Antibody substitutions at the surface of a cupin domain

The binder covers a surface made mostly of loops, chiefly a proline-rich stretch near the target's C-terminus. The target is a cupin domain-containing protein from Actinomycetota, possibly one domain of it, and the binder is an antibody Fv. All structures and binding effects here are computed predictions, not experimental findings.

Target: MSPVVPIAARRRHETPAGVMTTLASPTLGATTRLSLWEVAMAAGASGPLHTIDSEQIWTLFEGEIAITVGERREVLRPGDTLAVAGGVGRQVQATTDARLLVCGNGDAVASVPGQPTPLGTPPWIA

Starting binder: VH: EVQLQQSGAELVRPGALVKLSCKASGFILAHIPIHWVKQRPEQGLEWIGWIFPRKGKIIYDPRFRGKASITADTSSNTAYLQLSSLTSEDAAVYYCATAGFFFDTPLSYWGQGTTLTVSA VL: DIQMTQSPSSLFASLGGKVTITCKASQDINSSLAWFQHKPGKGPRLLIHYASKLQPGIPSRFSGSGSGRDYSFSISNLEPEDIATYYCLQYIGPFTFGGGTKLEIK

Predicted complex (target, then binder):
């Protein structure tokens, strides 16, 4: 079997915040540690405030987003890349239609700040 | 889509042990916490605890420690609730439940419930 | 442990009327409060989360409000299908349900 994950095999999840498309993960392409997914957000869309227990890399390819990381607000334009540390609260807002690529650990666990019960591993990451 | 299918009703004797099952479909059970809830008409709903299989974590309400044991079998996508040293106080309907994956709701998916009857 | 005091334990009401149920937490729960409807033979149904956010598909005659330690849940224009037991749940700590309110229609 080819190790290539073709475009037709990508796994898609629609959420209120946007469309998550898995390019490679432990369950898609048999990675051992990493997951790679695309996020597409419509203008005005906002993701929830949450934490991820491991590091992520965010690269914006189209549009403009603002991401709040802890106390700081960062605005990303096409070509910008941001590393987000594990354990820090984050929230994403799309000011335009936007497309970005995210890389992180395939076993990442999402939580809501201040709540002891975790949300779990997002299906687009796993 | 997301479903929790529980095992059928149980009739057991006092002092016995019973193991109830909760099979998940439409999601990978190991990736999210699975909760158990006890329901009796006069006492209402009581949270028993949850299991998060990916991290090997289990949390119980103190009232159920020593009574309840929550486990999971990730290969069969099934969670279990074991109850020991059964008494009439354990006769109840038991539910499994989960928030699902999306960030905005607690306990939005519930199994149909399993009725446990304890008879002499 | 966070205790949830739900009042009243039972209610009688008329069709088309309005009822209000309250839950008081033993400490501030920062609006991490949900309301459930439970009918015999079925699993509980989530109606409201974060104190006031109505779940998709739930009729607008259901509403919730409150903050801190004090929360309210109301049903207006009561219908026969609303006969059920209603529970609050706090989820900021280890989960705790209120004692429940059995709604009956005369």
């Amino acid at each position: 079997m080819s190790p290539v994950v073709p475009i037709a095999a990508r796994r898609r999840h629609e959420t209120p915040a946007g469309v998550m498309t898995t390019l490679a993960s432990p369950t898609l392409g048999a990675t051992t540690r990493l997951s790679l997914w695309e996020v597409a957000m419509a203008a005005g869309a906002s993701g929830p405030l949450h934490t991820i227990d491991s590091e992520q890399i965010w690269t914006l390819f189209e549009g403009e987003i603002a991401i709040t990381v802890g106390e700081r607000r960062e605005v990303l334009r096409p070509g910008d890349t941001l590393a987000v540390a594990g354990g820090v609260g984050r929230q994403v807002q799309a000011t335009t239609d936007a497309r970005l690529l995210v890389c992180g650990n395939g076993d990442a666990v999402a939580s809501v700040p201040g709540q002891p019960t975790p949300l779990g591993t997002p299906p687009w990451i796993a | 889509e997301v479903q929790l299918q529980q095992s059928g009703a149980e009739l057991v004797r006092p002092g016995a042990l019973v193991k109830l099952s909760c099979k998940a479909s439409g999601f990978i059970l190991a990736h999210i916490p699975i909760h158990w809830v006890k329901q009796r008409p006069e006492q209402g709903l009581e949270w028993i605890g949850w299991i998060f299989p990916r991290k090997g974590k289990i949390i119980y309400d103190p009232r159920f420690r020593g009574k309840a044991s929550i486990t999971a079998d990730t290969s069969s996508n099934t969670a279990y609730l074991q109850l020991s040293s059964l008494t009439s106080e354990d006769a109840a309907v038991y539910y499994c439940a989960t928030a699902g994956f999306f960030f905005d709701t607690p306990l939005s998916y519930w199994g149909q419930g399993t009725t446990l009857t304890v008879s002499a | 442990d966070i205790q949830m005091t739900q009042s009243p334990s039972s209610l009688f009401a008329s069709l088309g009327g309005k009822v209000t149920i309250t839950c008081k937490a033993s400490q501030d729960i920062n609006s991490s409060l949900a309301w459930f409807q439970h009918k015999p033979g079925k699993g509980p149904r989530l109606l409201i989360h974060y104190a006031s956010k109505l779940q998709p598909g739930i009729p607008s005659r259901f509403s919730g409000s409150g903050s801190g330690r004090d929360y309210s849940f109301s049903i207006s224009n009561l219908e026969p299908e609303d006969i059920a037991t209603y529970y609050c749940l706090q989820y900021i700590g280890p989960f705790t349900f209120g004692g429940g309110t059995k709604l009956e229609i005369k």

H: and L: mark the binder's heavy and light chains, each numbered sequentially; unprefixed residues belong to the target. Each step is compared with the parent sequence, the best design so far.

We begin with H:F52→I/H:K55→E, in CDR-H2. The phenylalanine lies against V109, P118 and G120, while the lysine touches V109 and forms a salt bridge with D53. The variant ranks far worse. It has no reliable modelled placement, so the lost ring and the reversed charge are both suspects.

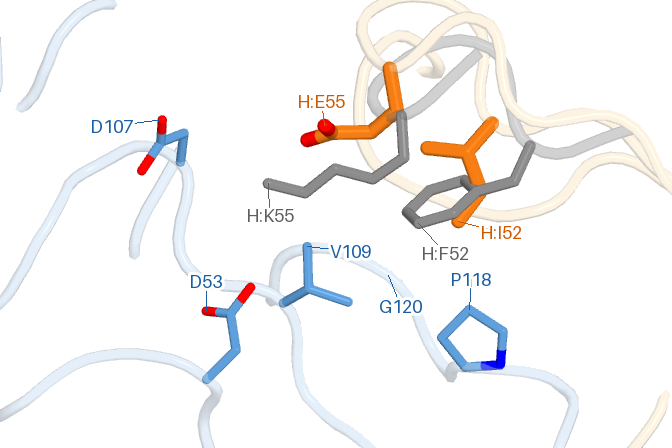
H:F52→I/H:K55→E near D53, V109, P118 and G120, with old side chains gray, new ones orange and target residues blue. Each close-up shows one of several predicted models, with close polar atoms joined by dashes; some don't hold up in repeat predictions, and the text doesn't count them.

Step 2, H:F101→M/H:F103→S, changes CDR-H3. H:F101 meets P123, and H:F103 covers a patch formed by P48, H50, A110 and L119. The calculation disfavors the pair. Methionine keeps P123, but serine only grazes L119, and H:R54 loses its hydrogen bond to the G106 backbone. Uncovering the largely nonpolar patch is a plausible cost.

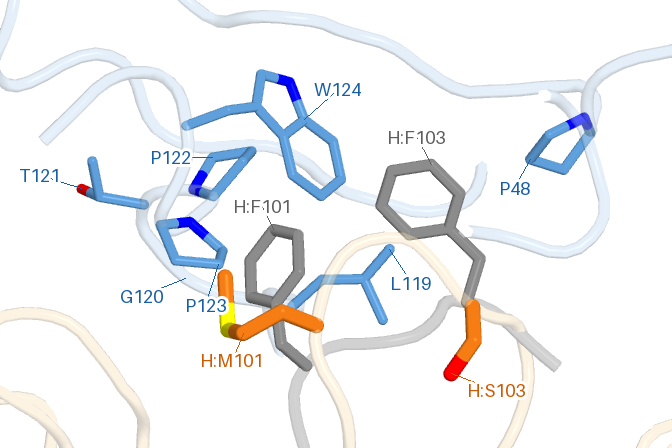
H:F101→M/H:F103→S with P48, L119 and P123.

Step 3 is H:P33→V/H:K55→E. The proline, in CDR-H1, rests on T117 and P118; the lysine pairs with D53. The ranking is about unchanged, and the parent stays. Valine retains P118, while glutamate sits near the like-charged D53. The salt bridge thus seems dispensable, which shifts suspicion in step 1 toward H:F52→I.

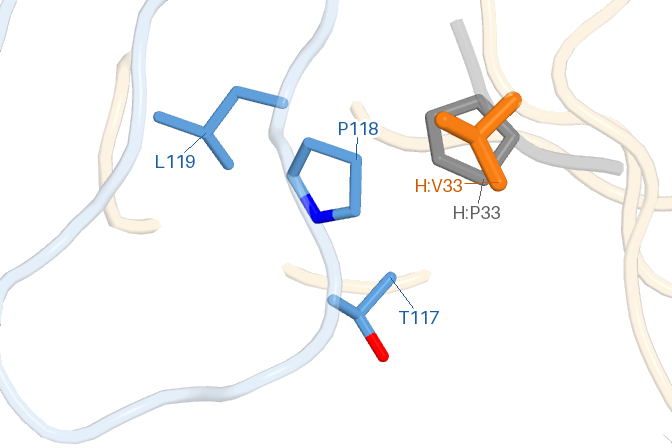
H:P33→V beside T117, P118 and L119.

In step 4, H:P33→W/H:F101→H replaces the proline on T117 and P118 and the ring on P123. A much weaker binder is expected. The model cannot place it with confidence. Tryptophan may be too bulky, though the more polar histidine could also contribute.

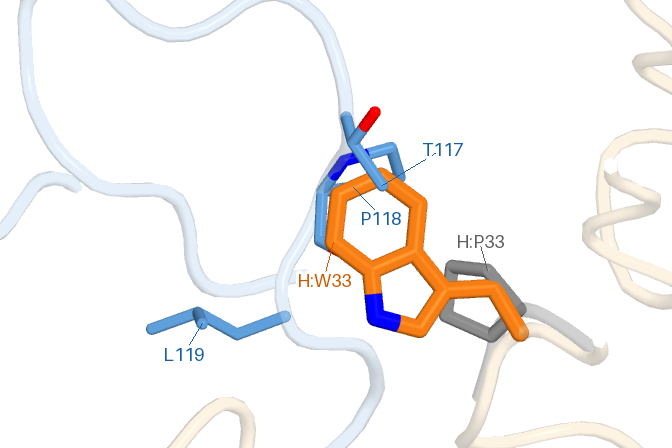
H:P33→W overlaid on the parent's pose, near T117 and P118.

Step 5 makes H:P33→S alone, at the same contact with T117 and P118. It ranks far worse, with no dependable binding geometry. Since valine is tolerated in step 3, the position probably needs a compact nonpolar group more than proline itself.

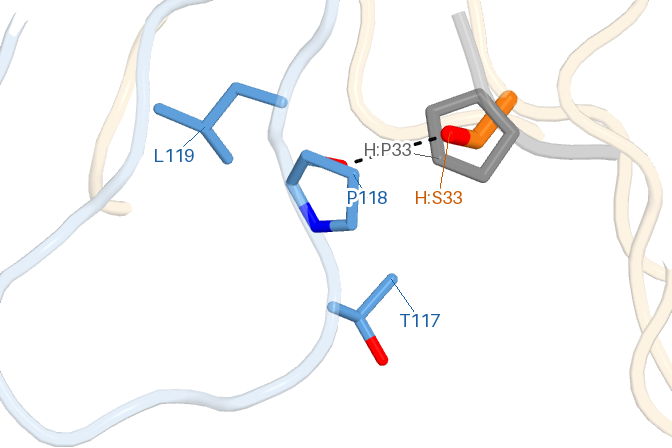
H:P33→S with T117, P118 and L119.

Step 6, L:Y91→E, alters a CDR-L3 tyrosine that just brushes Q115. The calculation shows no real preference, so the tyrosine stays. Glutamate makes the same marginal contact, suggesting that the ring contributes little here.

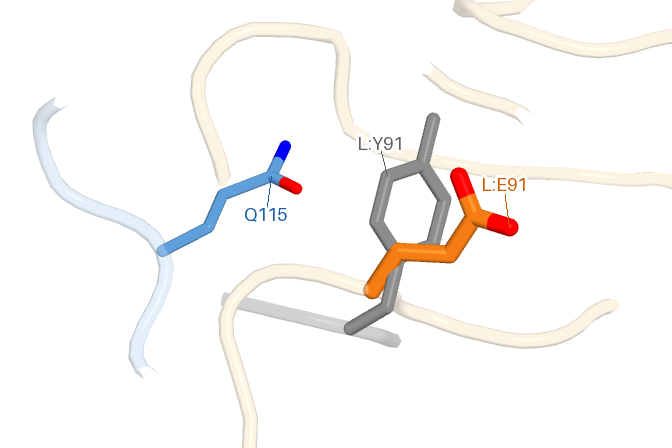
L:Y91→E beside Q115.

Step 7 combines H:P33→G/H:K55→S, removing the proline against T117 and P118 and the lysine paired with D53. The result is strongly disfavored, and its position on the target is uncertain. Glycine offers no side chain to P118, which fits the serine result, although its effect is not isolated.

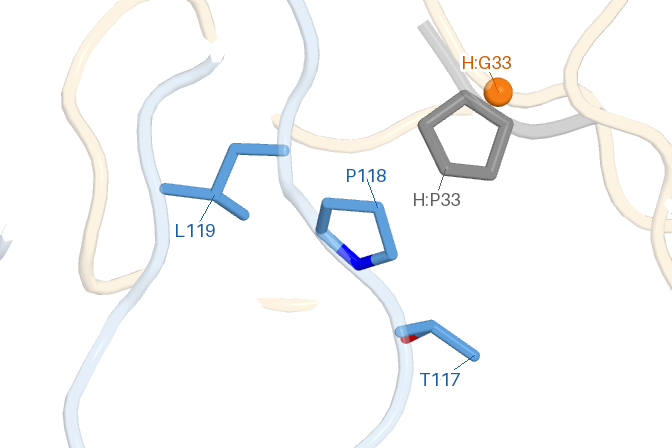
H:P33→G near T117, P118 and L119.

Step 8 is H:P33→V/H:D104→F. The proline touches T117 and P118, whereas the CDR-H3 aspartate has no lasting target contact. This variant is expected to be a stronger binder and becomes the parent sequence. Valine holds P118, and H:F104 takes over the P48, H50, A110 and L119 patch. H:F103 shifts to P16, H:F101 gains L119, and H:K55 leaves D53 and V109. The new ring probably helps by letting the loop cover more nonpolar surface, though neither substitution is tested alone.

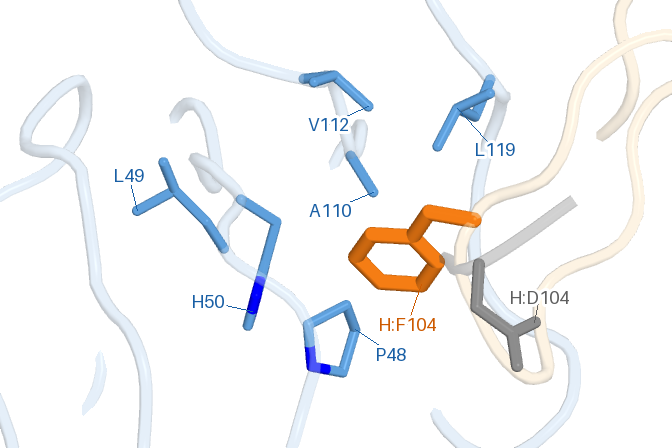
H:D104→F with P48, H50, A110 and L119, the old binder overlaid on the new pose.

Step 9 tries H:F101→E/H:F103→P. In this parent, H:F101 lies along the stretch from L119 to W124, and H:F103 touches P16. The pair ranks worse. Glutamate keeps only P123 and proline makes no steady contact, so lost aromatic packing is the likely reason.

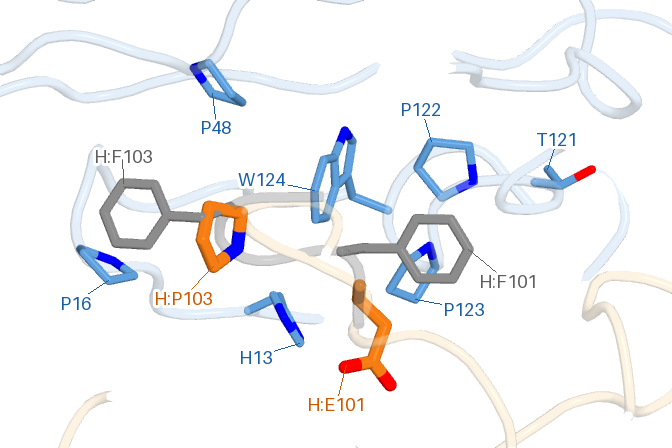
H:F101→E/H:F103→P with P16, P122, P123 and W124.

In step 10, H:I28→L changes a CDR-H1 residue resting on T27. Predicted binding is about the same, and isoleucine remains. Leucine only skims T27 while H:F104 gains W124, perhaps small changes that offset each other.

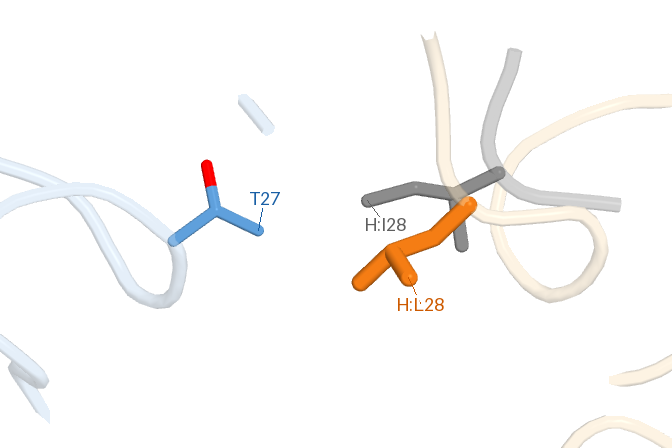
H:I28→L beside T27.

Step 11, H:I28→V/H:V33→I, shortens the side chain on T27 and lengthens the one on P118. The calculation disfavors it. H:V28 loses T27, and H:I33 still meets P118 without gaining a partner. Either the lost contact or crowding at H:33 could be responsible.

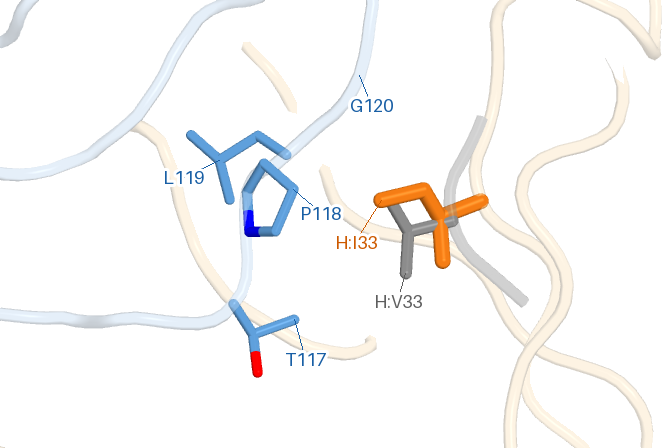
H:V33→I with T117, P118, L119 and G120.

Step 12 is H:F101→G, at the ring running from L119 to W124. The variant ranks far worse. Only a faint touch on L119 remains, while H:F104 loses A110 and L:Y91 loses Q115. This single substitution suggests that the ring both covers the target and steadies the surrounding interface; glycine's flexibility may add to the cost.

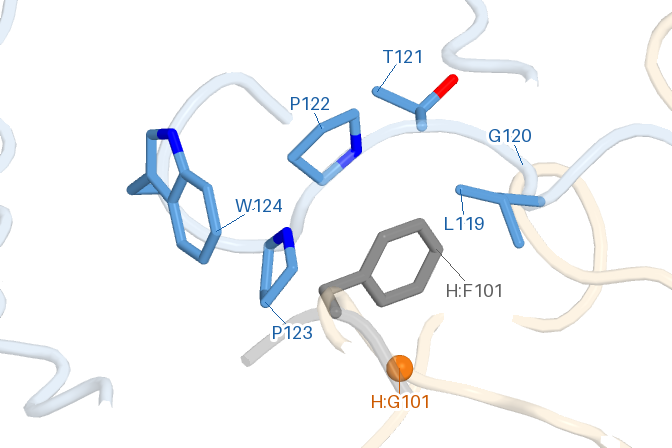
H:F101→G along L119 to W124.

Step 13, H:F102→D, replaces the neighboring ring, which contacts T15 and P16. The calculation favors it, and it is carried forward. Aspartate keeps P16, and H:F104 gains W124. No new salt bridge explains the result; possibly a polar residue suits this edge of the interface and lets the loop settle.

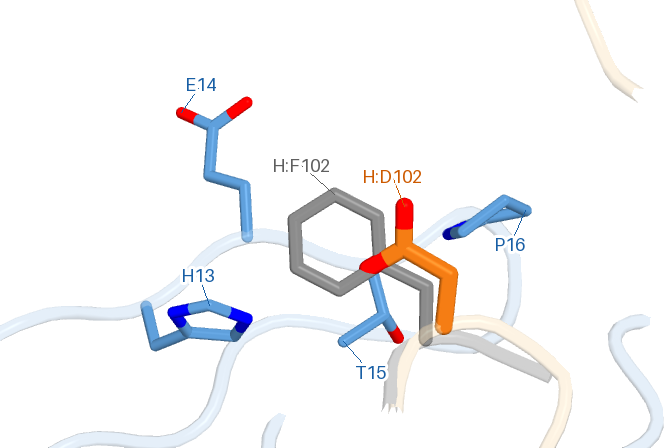
H:F102→D near H13, E14, T15 and P16.

Step 14 is H:F52→M/H:P106→I. The phenylalanine covers V109, P118 and G120, and the CDR-H3 proline meets L119. The variant ranks level with the parent, which is kept. Methionine retains V109 and P118, isoleucine only brushes L119, and H:K55 regains V109. A long, flexible nonpolar chain can apparently stand in for the ring, where branched isoleucine may not.

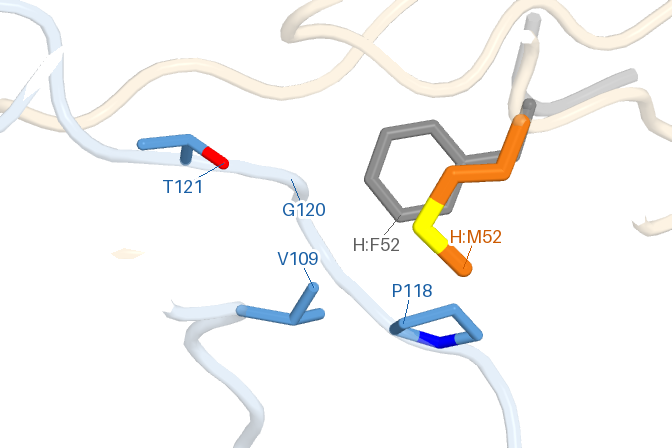
H:F52→M with V109, P118 and G120.

Step 15, H:F52→N/H:F104→L, changes the ring on V109, P118 and G120 and the ring on P48, H50, A110, L119 and W124. Predicted binding is much weaker. Asparagine hardly reaches V109, and leucine loses A110 and W124. H:K55 recovers its salt bridge with D53, but this seemingly cannot offset the reduced nonpolar coverage at both sites.

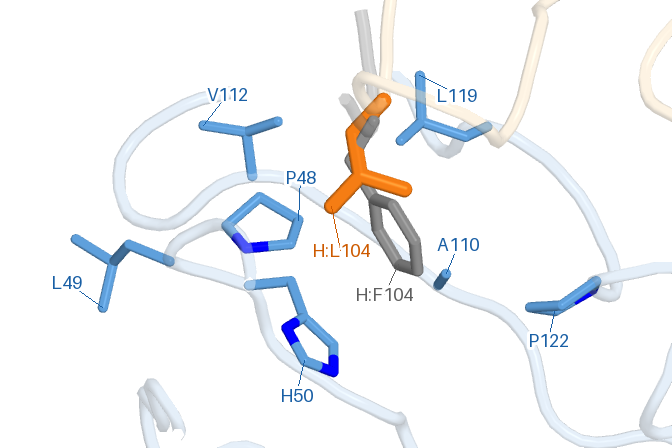
H:F104→L with P48, H50, A110 and L119.

Step 16 is H:T105→V/L:Y91→L. The threonine grazes L119, and the tyrosine now lies against Q115. The pair ranks better and is kept. Both new residues have much the same contacts, but L:S32 gains Q115, and L:Y50 touches V112 and hydrogen-bonds to the P113 backbone. The light chain may be seating more closely, though credit cannot be assigned to either substitution.

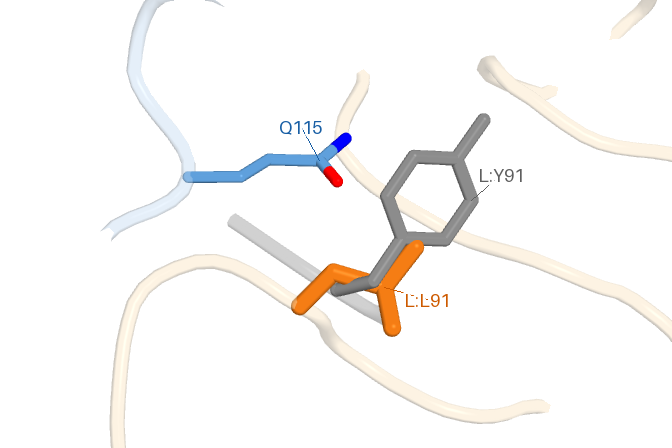
L:Y91→L beside Q115.

The best design carries H:P33→V/H:F102→D/H:D104→F/H:T105→V/L:Y91→L. It ranks far better than the start, and its interface is predicted with confidence.

Final binder: VH: EVQLQQSGAELVRPGALVKLSCKASGFILAHIVIHWVKQRPEQGLEWIGWIFPRKGKIIYDPRFRGKASITADTSSNTAYLQLSSLTSEDAAVYYCATAGFDFFVPLSYWGQGTTLTVSA VL: DIQMTQSPSSLFASLGGKVTITCKASQDINSSLAWFQHKPGKGPRLLIHYASKLQPGIPSRFSGSGSGRDYSFSISNLEPEDIATYYCLQLIGPFTFGGGTKLEIK

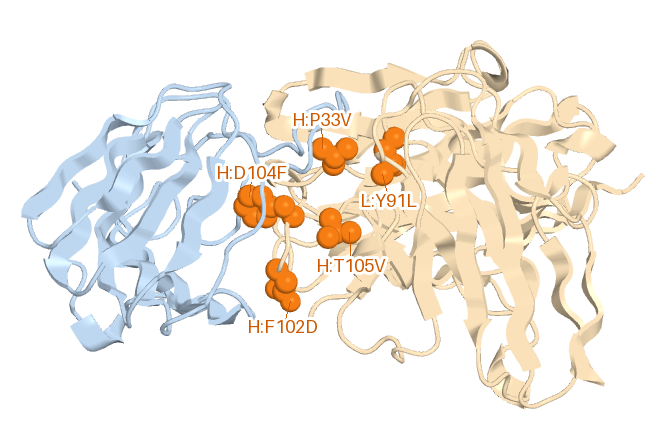
The final complex, with the target pale blue, the binder pale orange and side chains that differ from the start as orange spheres.

For this target, the predictions favor nonpolar coverage of the proline-rich loop and the patch beside it. CDR-H3 supplies it through aromatic rings at H:101, along L119 to W124, and H:104, over P48, H50, A110 and L119. H:F103 meets P16, while aspartate is preferred to phenylalanine at H:102. Against P118, H:33 suits a compact nonpolar residue, valine or proline, with H:W50 alongside. H:52 suits phenylalanine or perhaps methionine over V109.

Polar contacts surround this core. H:H31 shares a backbone hydrogen bond with T121, H:R54 bonds to the G106 backbone, and the light chain engages V112, P113 and Q115, with leucine accepted at L:91. H:K55 ends up paired with D107, but its charge appears secondary. The predictions argue against serine at H:33 and glycine at H:101 and, less directly, against very small or bulky residues at H:33 and smaller or polar replacements for the rings at H:52, H:101 and H:104.